Engineer: The target is a DUF4325 domain-containing protein from Clostridium gasigenes, possibly just one domain of it: MDIKVRNILGENISIEDAILLREIVRTNINTGVTIDFEGFEKISSVFLNCLLSDLINKFGREYIFKQVNVKNLSNYTDFSRVVLGTTFQ

The starting design is a 92-residue minibinder: GIDRELDRLKARILREAGEEARRAPESEIEGIGFRAMDEFVEKFRDIAERHLAGLDPGTANELAIELLRDNYHALVRQWRAIVAEVEAESNN

In silico complex, binder last:
């Protein structure tokens, strides 16, 4: 399933919107999800943690890495670190 | 129908979160809000499953996403209004 964040959440996203996006991803995770951040210059690490942390805890890092892909994310390194479990200090 | 049930869910969550926020330290109010939002998405799931079960899966999923988005944004908007009211009471 392709999720274009700008189409669902609009141009100005808040941290609370991460919870909404998380539920959409959770509902569709078994068929695989691509999250498209086109139109956003940068997505905060707080947003990414709020989006991914509970999903990783529920399904495990390996499953999330396999089922969730991102497109047009300028800070992909932050996404990769959250999903792969590389701690920041 | 589903609209009435979602309205009742939002109202109950906001009432309980508002009551908790009025007796909590200011530092805890953000956490109360996030827990209310988490509860809403969990309960929405059950409501949508019951009311959309008769539709084909693709149509049900598209409608569920639309209903979730609209009702979640309404919940967040109303929660922010409650927080503003609580903070105004504290600044008197």
């Amino acid at each position: 399933m392709d999720i274009k964040v700008r189409n669902i959440l609009g141009e100005n996203i808040s941290i609370e919107d991460a919870i909404l996006l998380r539920e959409i991803v959770r509902t569709n995770i078994n068929t695989g999800v691509t999250i498209d951040f086109e139109g956003f210059e940068k997505i905060s690490s707080v947003f990414l943690n709020c989006l991914l942390s509970d999903l990783i805890n529920k399904f495990g890092r390996e499953y999330i890495f396999k089922q969730v892909n991102v497109k047009n994310l300028s800070n992909y390194t932050d996404f990769s670190r959250v999903v792969l479990g590389t701690t920041f200090q | 129908g589903i609209d009435r049930e979602l309205d009742r869910l939002k109202a109950r969550i906001l009432r309980e979160a508002g009551e908790e926020a009025r007796r909590a330290p200011e530092s805890e109010i953000e956490g109360i809000g996030f827990r209310a939002m988490d509860e809403f998405v969990e309960k929405f799931r059950d409501i949508a499953e019951r009311h959309l079960a008769g539709l084909d899966p693709g149509t049900a999923n598209e409608l569920a996403i639309e209903l979730l988005r609209d009702n979640y944004h309404a919940l967040v908007r109303q929660w922010r209004a409650i927080v503003a009211e609580v903070e105004a009471e504290s600044n008197n």

Where do they meet?

Analyst: The binder's second and third helices lie against a mostly helical patch of the target. There, nonpolar Ile19, Leu20 and Ile24 sit among charged Glu16, Asp17, Arg22 and Glu23, with Ile8, Leu9 and Asn28 nearby. All structures and effects on binding discussed here come from computed predictions, not laboratory measurements.

Engineer: What does replacing the binder's Phe34 to Tyr do?

Analyst: It ranks about the same as the starting design, which stays. Either ring, on the second helix, rests against the target's Ile15, Glu16 and Ile19, and the added hydroxyl finds no new partner.

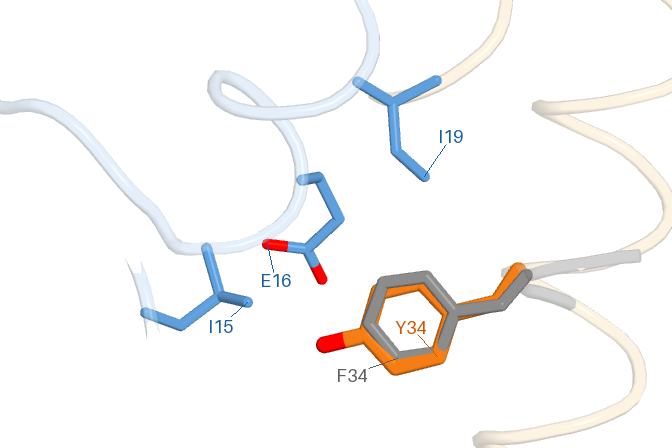
Phe34 to Tyr beside the target's Ile15, Glu16 and Ile19, with the old side chain gray, the new one orange and target residues blue. Only one of the repeated predictions is pictured each time, with dashes for its possible hydrogen bonds; the text counts only contacts that most of the models share.

Engineer: And Asp38 to Arg together with Leu68 to Tyr?

Analyst: That pair ranks far worse, and the binder cannot be placed with confidence. Asp38, on the second helix, forms a salt bridge with the target's Arg22, while Leu68, on the third, lies against its Leu20 and Glu23. Arginine could repel Arg22, and tyrosine could crowd the helices, but the trial cannot separate these possibilities.

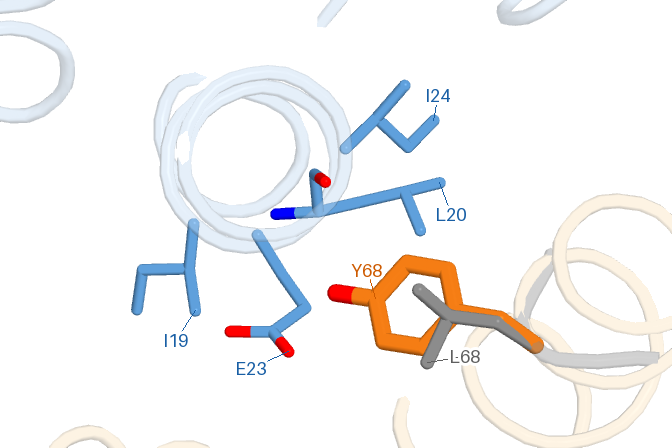
Leu68 to Tyr, with the variant overlaid on the earlier design's pose, near the target's Ile19, Leu20, Glu23 and Ile24.

Engineer: What about Asn61 to Leu?

Analyst: This replacement is expected to reduce affinity sharply. Asn61, on the third helix, hydrogen-bonds to the target's Asn28. Leucine's hydrocarbon side chain cannot do that and touches the target's Met1 instead, apparently a poor exchange.

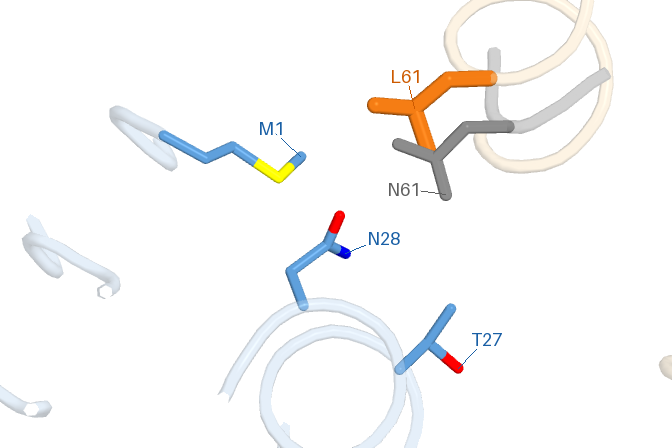
Asn61 to Leu near the target's Met1, Thr27 and Asn28.

Engineer: How does Val41 to Ala fare?

Analyst: It ranks far worse, with no reliable binding pose. Val41, on the second helix, sits against the target's Ile19 and Glu23. Trimming it to a single methyl group probably leaves a gap in the interface.

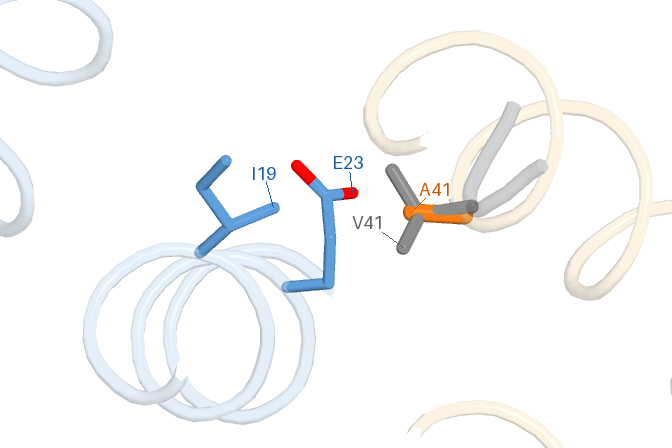
Val41 to Ala beside the target's Ile19 and Glu23.

Engineer: Suppose the replacement is Asp38 to Glu.

Analyst: That ranks better and becomes the best design so far. Glutamate keeps the salt bridge to the target's Arg22 and remains near the like-charged Asp54. It also reaches the target's Ile19, although the binder's Val41 loses that contact. The extra methylene plausibly lets one side chain both pair its charge and cover nonpolar surface.

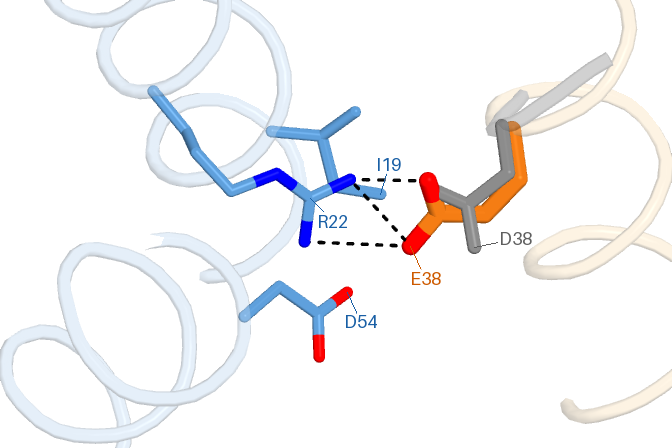
Asp38 to Glu among the target's Ile19, Arg22 and Asp54.

Engineer: With Glu38 in place, what does Val41 to Lys do?

Analyst: Affinity is expected to fall steeply, and the pose becomes uncertain. Valine here rests against the target's Glu23, so lysine might seem a natural partner. Yet with alanine also faring badly, the position seems to need compact nonpolar bulk, which a long charged chain does not supply.

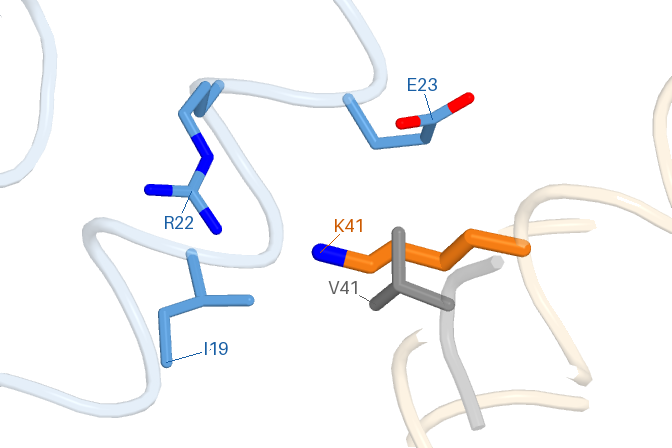
Val41 to Lys near the target's Ile19, Arg22 and Glu23.

Engineer: And Met37 to Phe?

Analyst: It is expected to enhance affinity, and Phe37 joins Glu38 in the best design so far. Methionine, on the second helix, touches the target's Glu16 and Ile19, whereas phenylalanine touches only Glu16. The contacts don't explain the gain, though a rigid ring may fill the space better than a flexible chain.

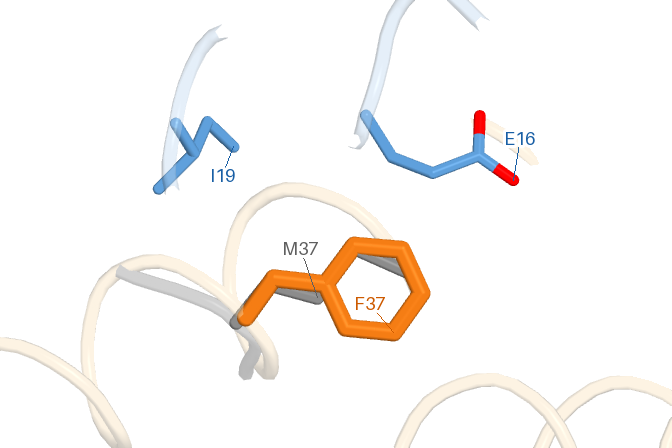
Met37 to Phe beside the target's Glu16 and Ile19.

Engineer: How does Val41 to Ala do in this new background?

Analyst: Again it ranks far worse. In this design valine reaches both Ile19 and Glu23 of the target, and alanine keeps only Glu23. That supports the idea that valine's branches fill space the interface needs filled.

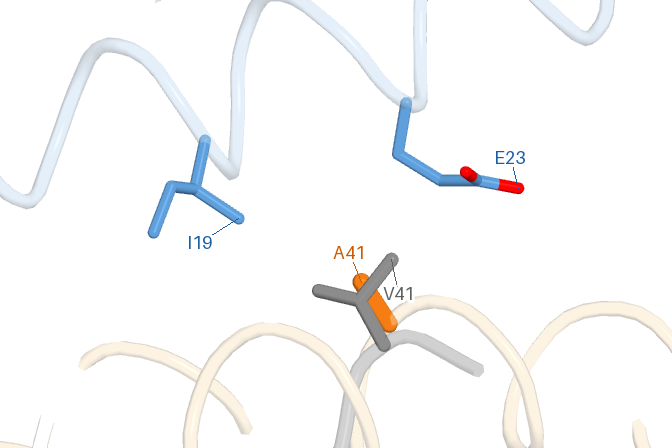
Val41 to Ala in the Phe37 design, with the target's Ile19 and Glu23.

Engineer: And Phe34 to Tyr in the same background?

Analyst: The ranking is essentially unchanged, so Phe34 stays. Both rings again meet the target's Ile15, Glu16 and Ile19, suggesting that the hydroxyl is tolerated but adds nothing.

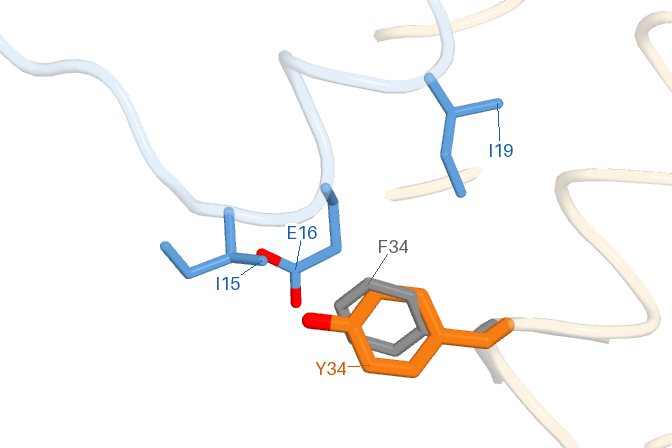
Phe34 to Tyr in the Phe37 design, with the target's Ile15, Glu16 and Ile19.

Engineer: What happens with His73 to Arg plus Arg80 to Tyr?

Analyst: The pair ranks better, and both enter the best design so far. On the third helix, His73 leans on the target's Leu20. Arginine instead forms a salt bridge with Asp17, lies against Leu9 and hydrogen-bonds to the Leu9 backbone. Further along, Tyr80 trades arginine's salt bridge with the target's Glu16 for a hydrogen bond and packing against it. The binder's Arg69 also gains a hydrogen bond to the backbone of the target's Ile8. This wider polar network may account for the gain, but neither replacement can be credited alone.

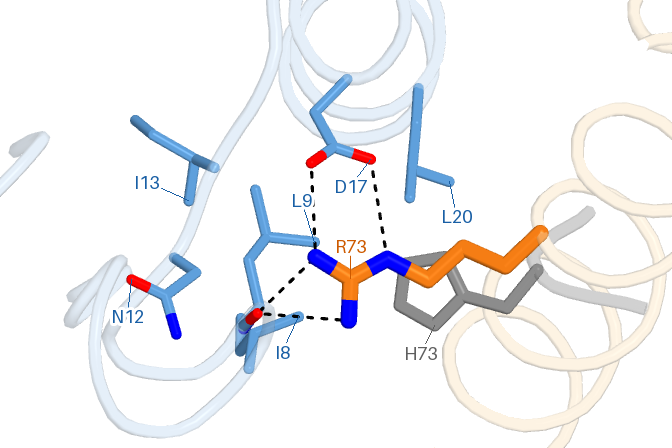
His73 to Arg among the target's Ile8, Leu9, Asn12, Ile13, Asp17 and Leu20.

Engineer: What about Phe37 to Leu?

Analyst: It ranks worse, so Phe37 remains. Leucine still touches the target's Glu16, leaving no lost contact to blame. Since methionine also trails phenylalanine, the broad aromatic ring may matter more than nonpolar character alone.

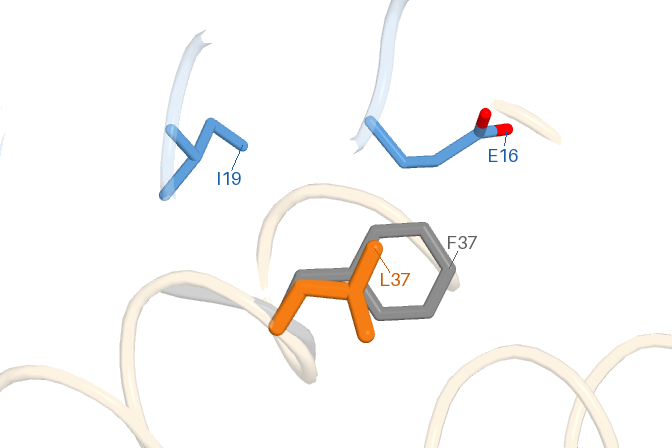
Phe37 to Leu beside the target's Glu16 and Ile19.

Engineer: And Val76 to Tyr combined with Tyr80 to His?

Analyst: Together they are expected to reduce affinity greatly. Like valine, Tyr76 on the third helix meets the target's Glu16, and it adds packing and a hydrogen bond with Ser14. But His80 only grazes Glu16, losing tyrosine's hydrogen bond.

Other contacts shift too. The binder's Tyr72 stops packing against Glu16, and its Glu30 comes near that like charge. Its Arg69 lets go of the target's Leu20 and Ile8 backbone, while Arg73 picks up that backbone and Ile65 touches the target's Met1. The disrupted fit around Glu16 may outweigh the additions, though either replacement could be responsible.

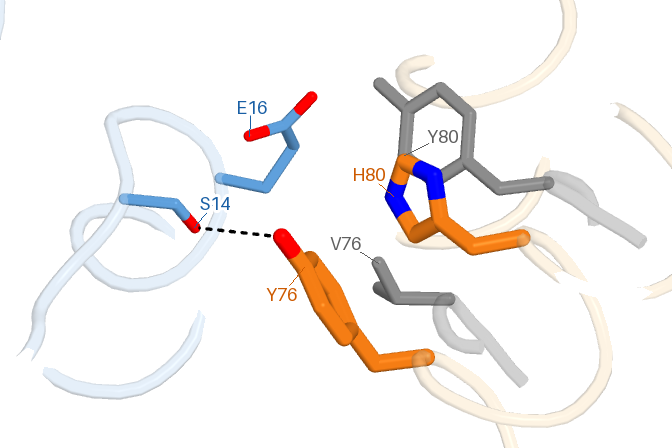
Val76 to Tyr and Tyr80 to His near the target's Ser14 and Glu16.

Engineer: What does Ala60 to Arg change?

Analyst: The design ranks about level, so Ala60 stays. This third-helix position makes no lasting contact with the target as either residue.

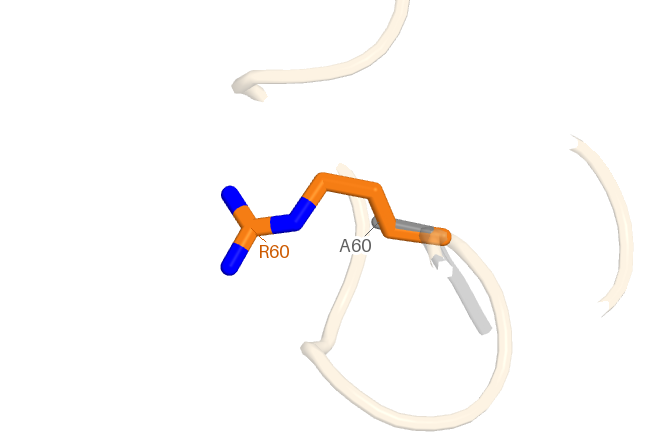
Ala60 to Arg, with no target residue close enough to draw.

Engineer: And the binder's Glu19 to Ala?

Analyst: Expected affinity is much the same, and Glu19 is kept. It sits on the first helix, where neither glutamate nor alanine steadily engages the target.

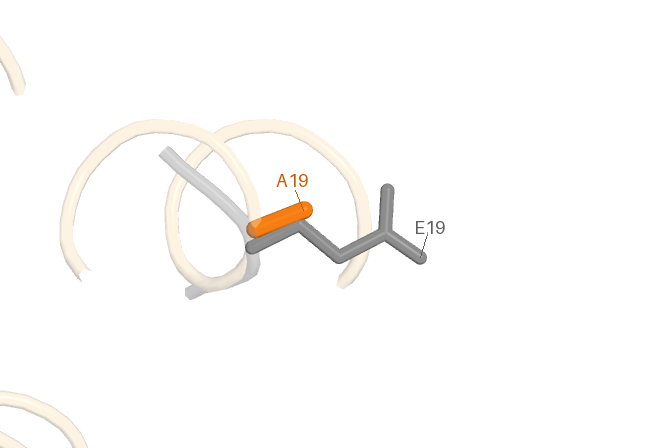
The binder's Glu19 to Ala, with no target residue in drawing range.

Engineer: How about Arg50 to Glu with Gly58 to Glu?

Analyst: They leave the ranking about where it is and are not carried forward. These positions, on the second and third helices, have no persistent target contact before or after. The shift toward negative charge seems to matter little there.

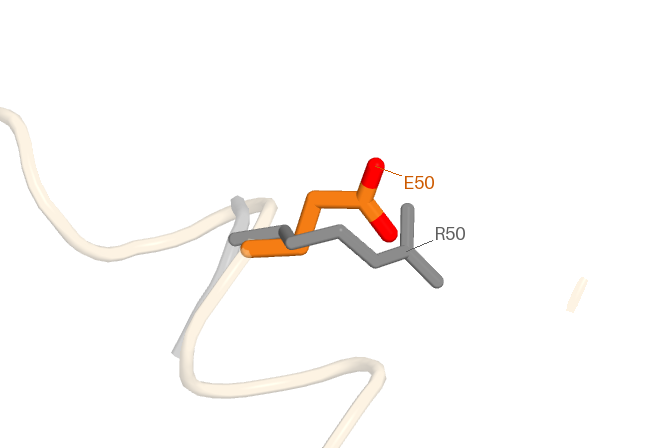
Arg50 to Glu, with no target residue near enough to show.

Engineer: What about Val41 to Ala alongside Leu68 to Arg?

Analyst: That ranks far worse, and no dependable pose emerges. Both original residues lie against the target's Glu23, and Leu68 also covers Leu20, a surface that a charge may suit poorly. However, Ala41 is very costly by itself in earlier designs, so this says little about Arg68.

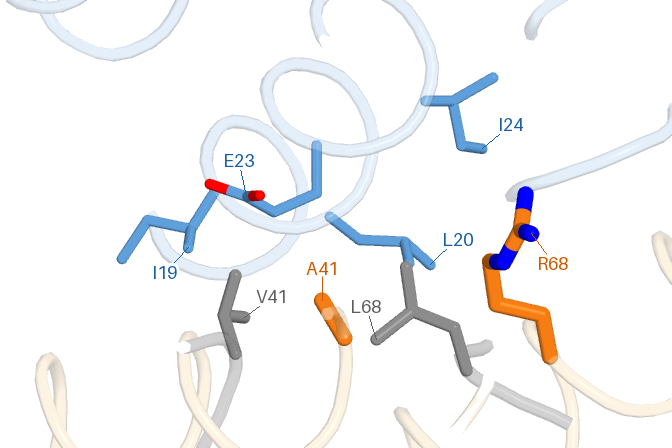
Leu68 to Arg and Val41 to Ala near the target's Ile19, Leu20, Glu23 and Ile24.

Engineer: And Phe37 to Arg?

Analyst: A large drop in affinity is expected. Arginine touches the target's Glu16 but forms no salt bridge with it. Meanwhile the binder's Phe34 loses Glu16, and its Glu38 loses the target's Ile19. A flexible, charged side chain here seems to unsettle the neighboring packing, so a nearby acid is not reason enough to add a base.

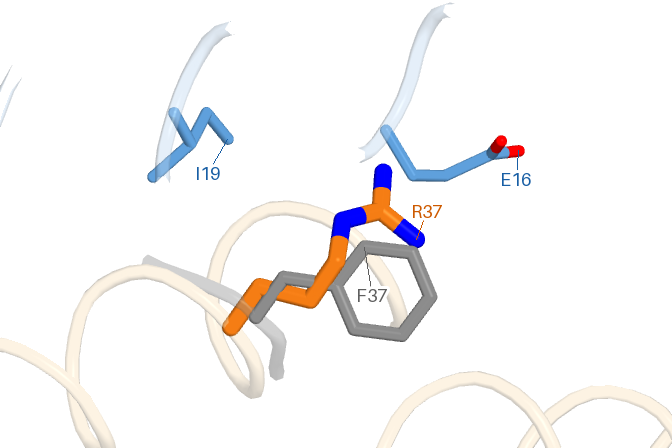
Phe37 to Arg beside the target's Glu16 and Ile19.

Engineer: How does Asn61 to Glu compare?

Analyst: It ranks worse than the best design so far. Glutamate keeps a hydrogen bond to the target's Asn28 and, like leucine, touches Met1. The bond alone is evidently not enough, and asparagine's short, neutral amide may simply fit better than either alternative.

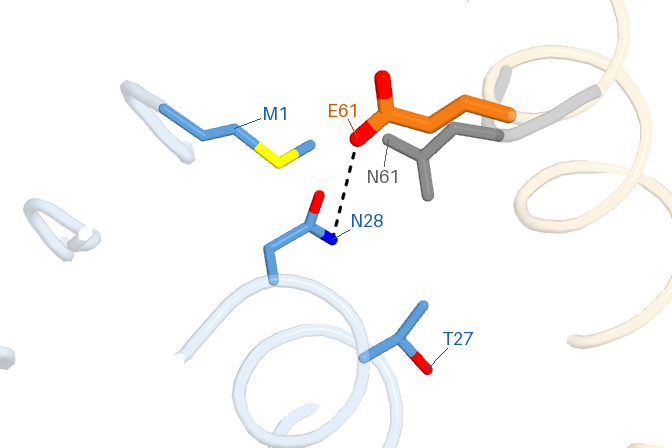
Asn61 to Glu near the target's Met1, Thr27 and Asn28.

Engineer: And Arg69 to Met?

Analyst: This is expected to reduce affinity, so Arg69 stays. Methionine, on the third helix, keeps the contact with the target's Leu20 and lies against Ile8, but loses arginine's hydrogen bond to the Ile8 backbone. The binder's Arg73 also stops packing against the target's Leu9, while Ile65 picks up Met1. Arginine's polar tip probably helps secure this edge of the interface.

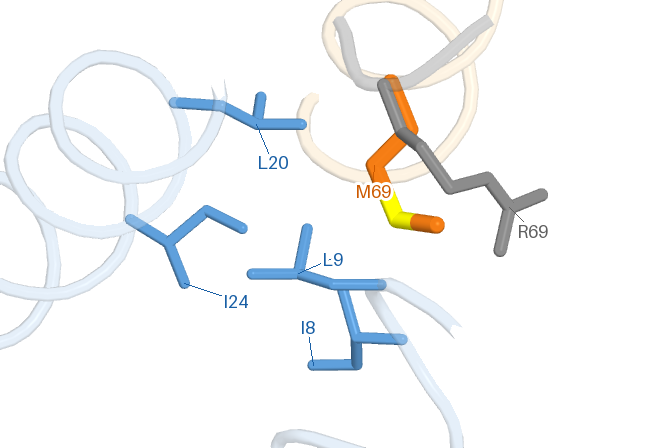
Arg69 to Met among the target's Ile8, Leu9, Leu20 and Ile24.

Engineer: Which design comes out best overall?

Analyst: The one carrying Met37 to Phe, Asp38 to Glu, His73 to Arg and Arg80 to Tyr. It ranks far better than the start, and its interface is predicted with confidence. Its sequence is: GIDRELDRLKARILREAGEEARRAPESEIEGIGFRAFEEFVEKFRDIAERHLAGLDPGTANELAIELLRDNYRALVRQWYAIVAEVEAESNN

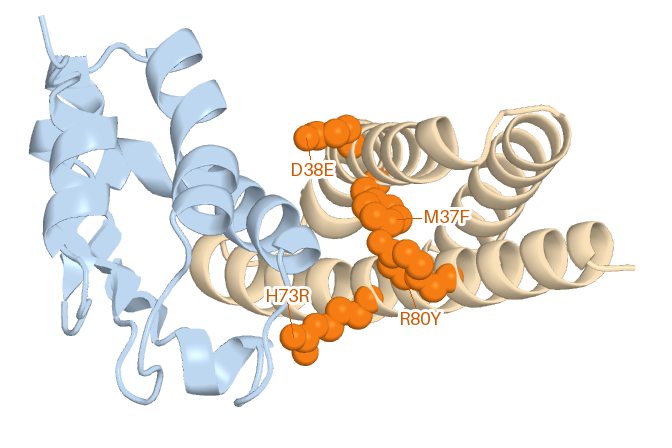
The whole final complex, with the target pale blue, the binder pale orange and side chains that differ from the start as orange spheres.

Engineer: So what does this target want from a binder?

Analyst: On the binder's second helix, the predictions favor a phenylalanine or tyrosine ring at 34, phenylalanine at 37 beside the target's Glu16, and compact valine at 41. Glutamate suits 38, where it reaches both Ile19 and Arg22 of the target.

On the third helix, they favor asparagine at 61 for the target's Asn28 and arginine at 69 for its Ile8 backbone. Arg73 and Tyr80 are favored as a pair, engaging the target's Leu9, Asp17 and Glu16. The binder's Arg45, Ile65, Leu68, Tyr72 and Val76 complete the modelled interface, though none is varied alone.

The predictions argue against shrinking Val41, putting a positive charge at 37 or 41, replacing Asn61 with leucine or glutamate, removing the polar tip at 69, or combining Tyr76 with His80. The replacements tried away from the interface make little predicted difference.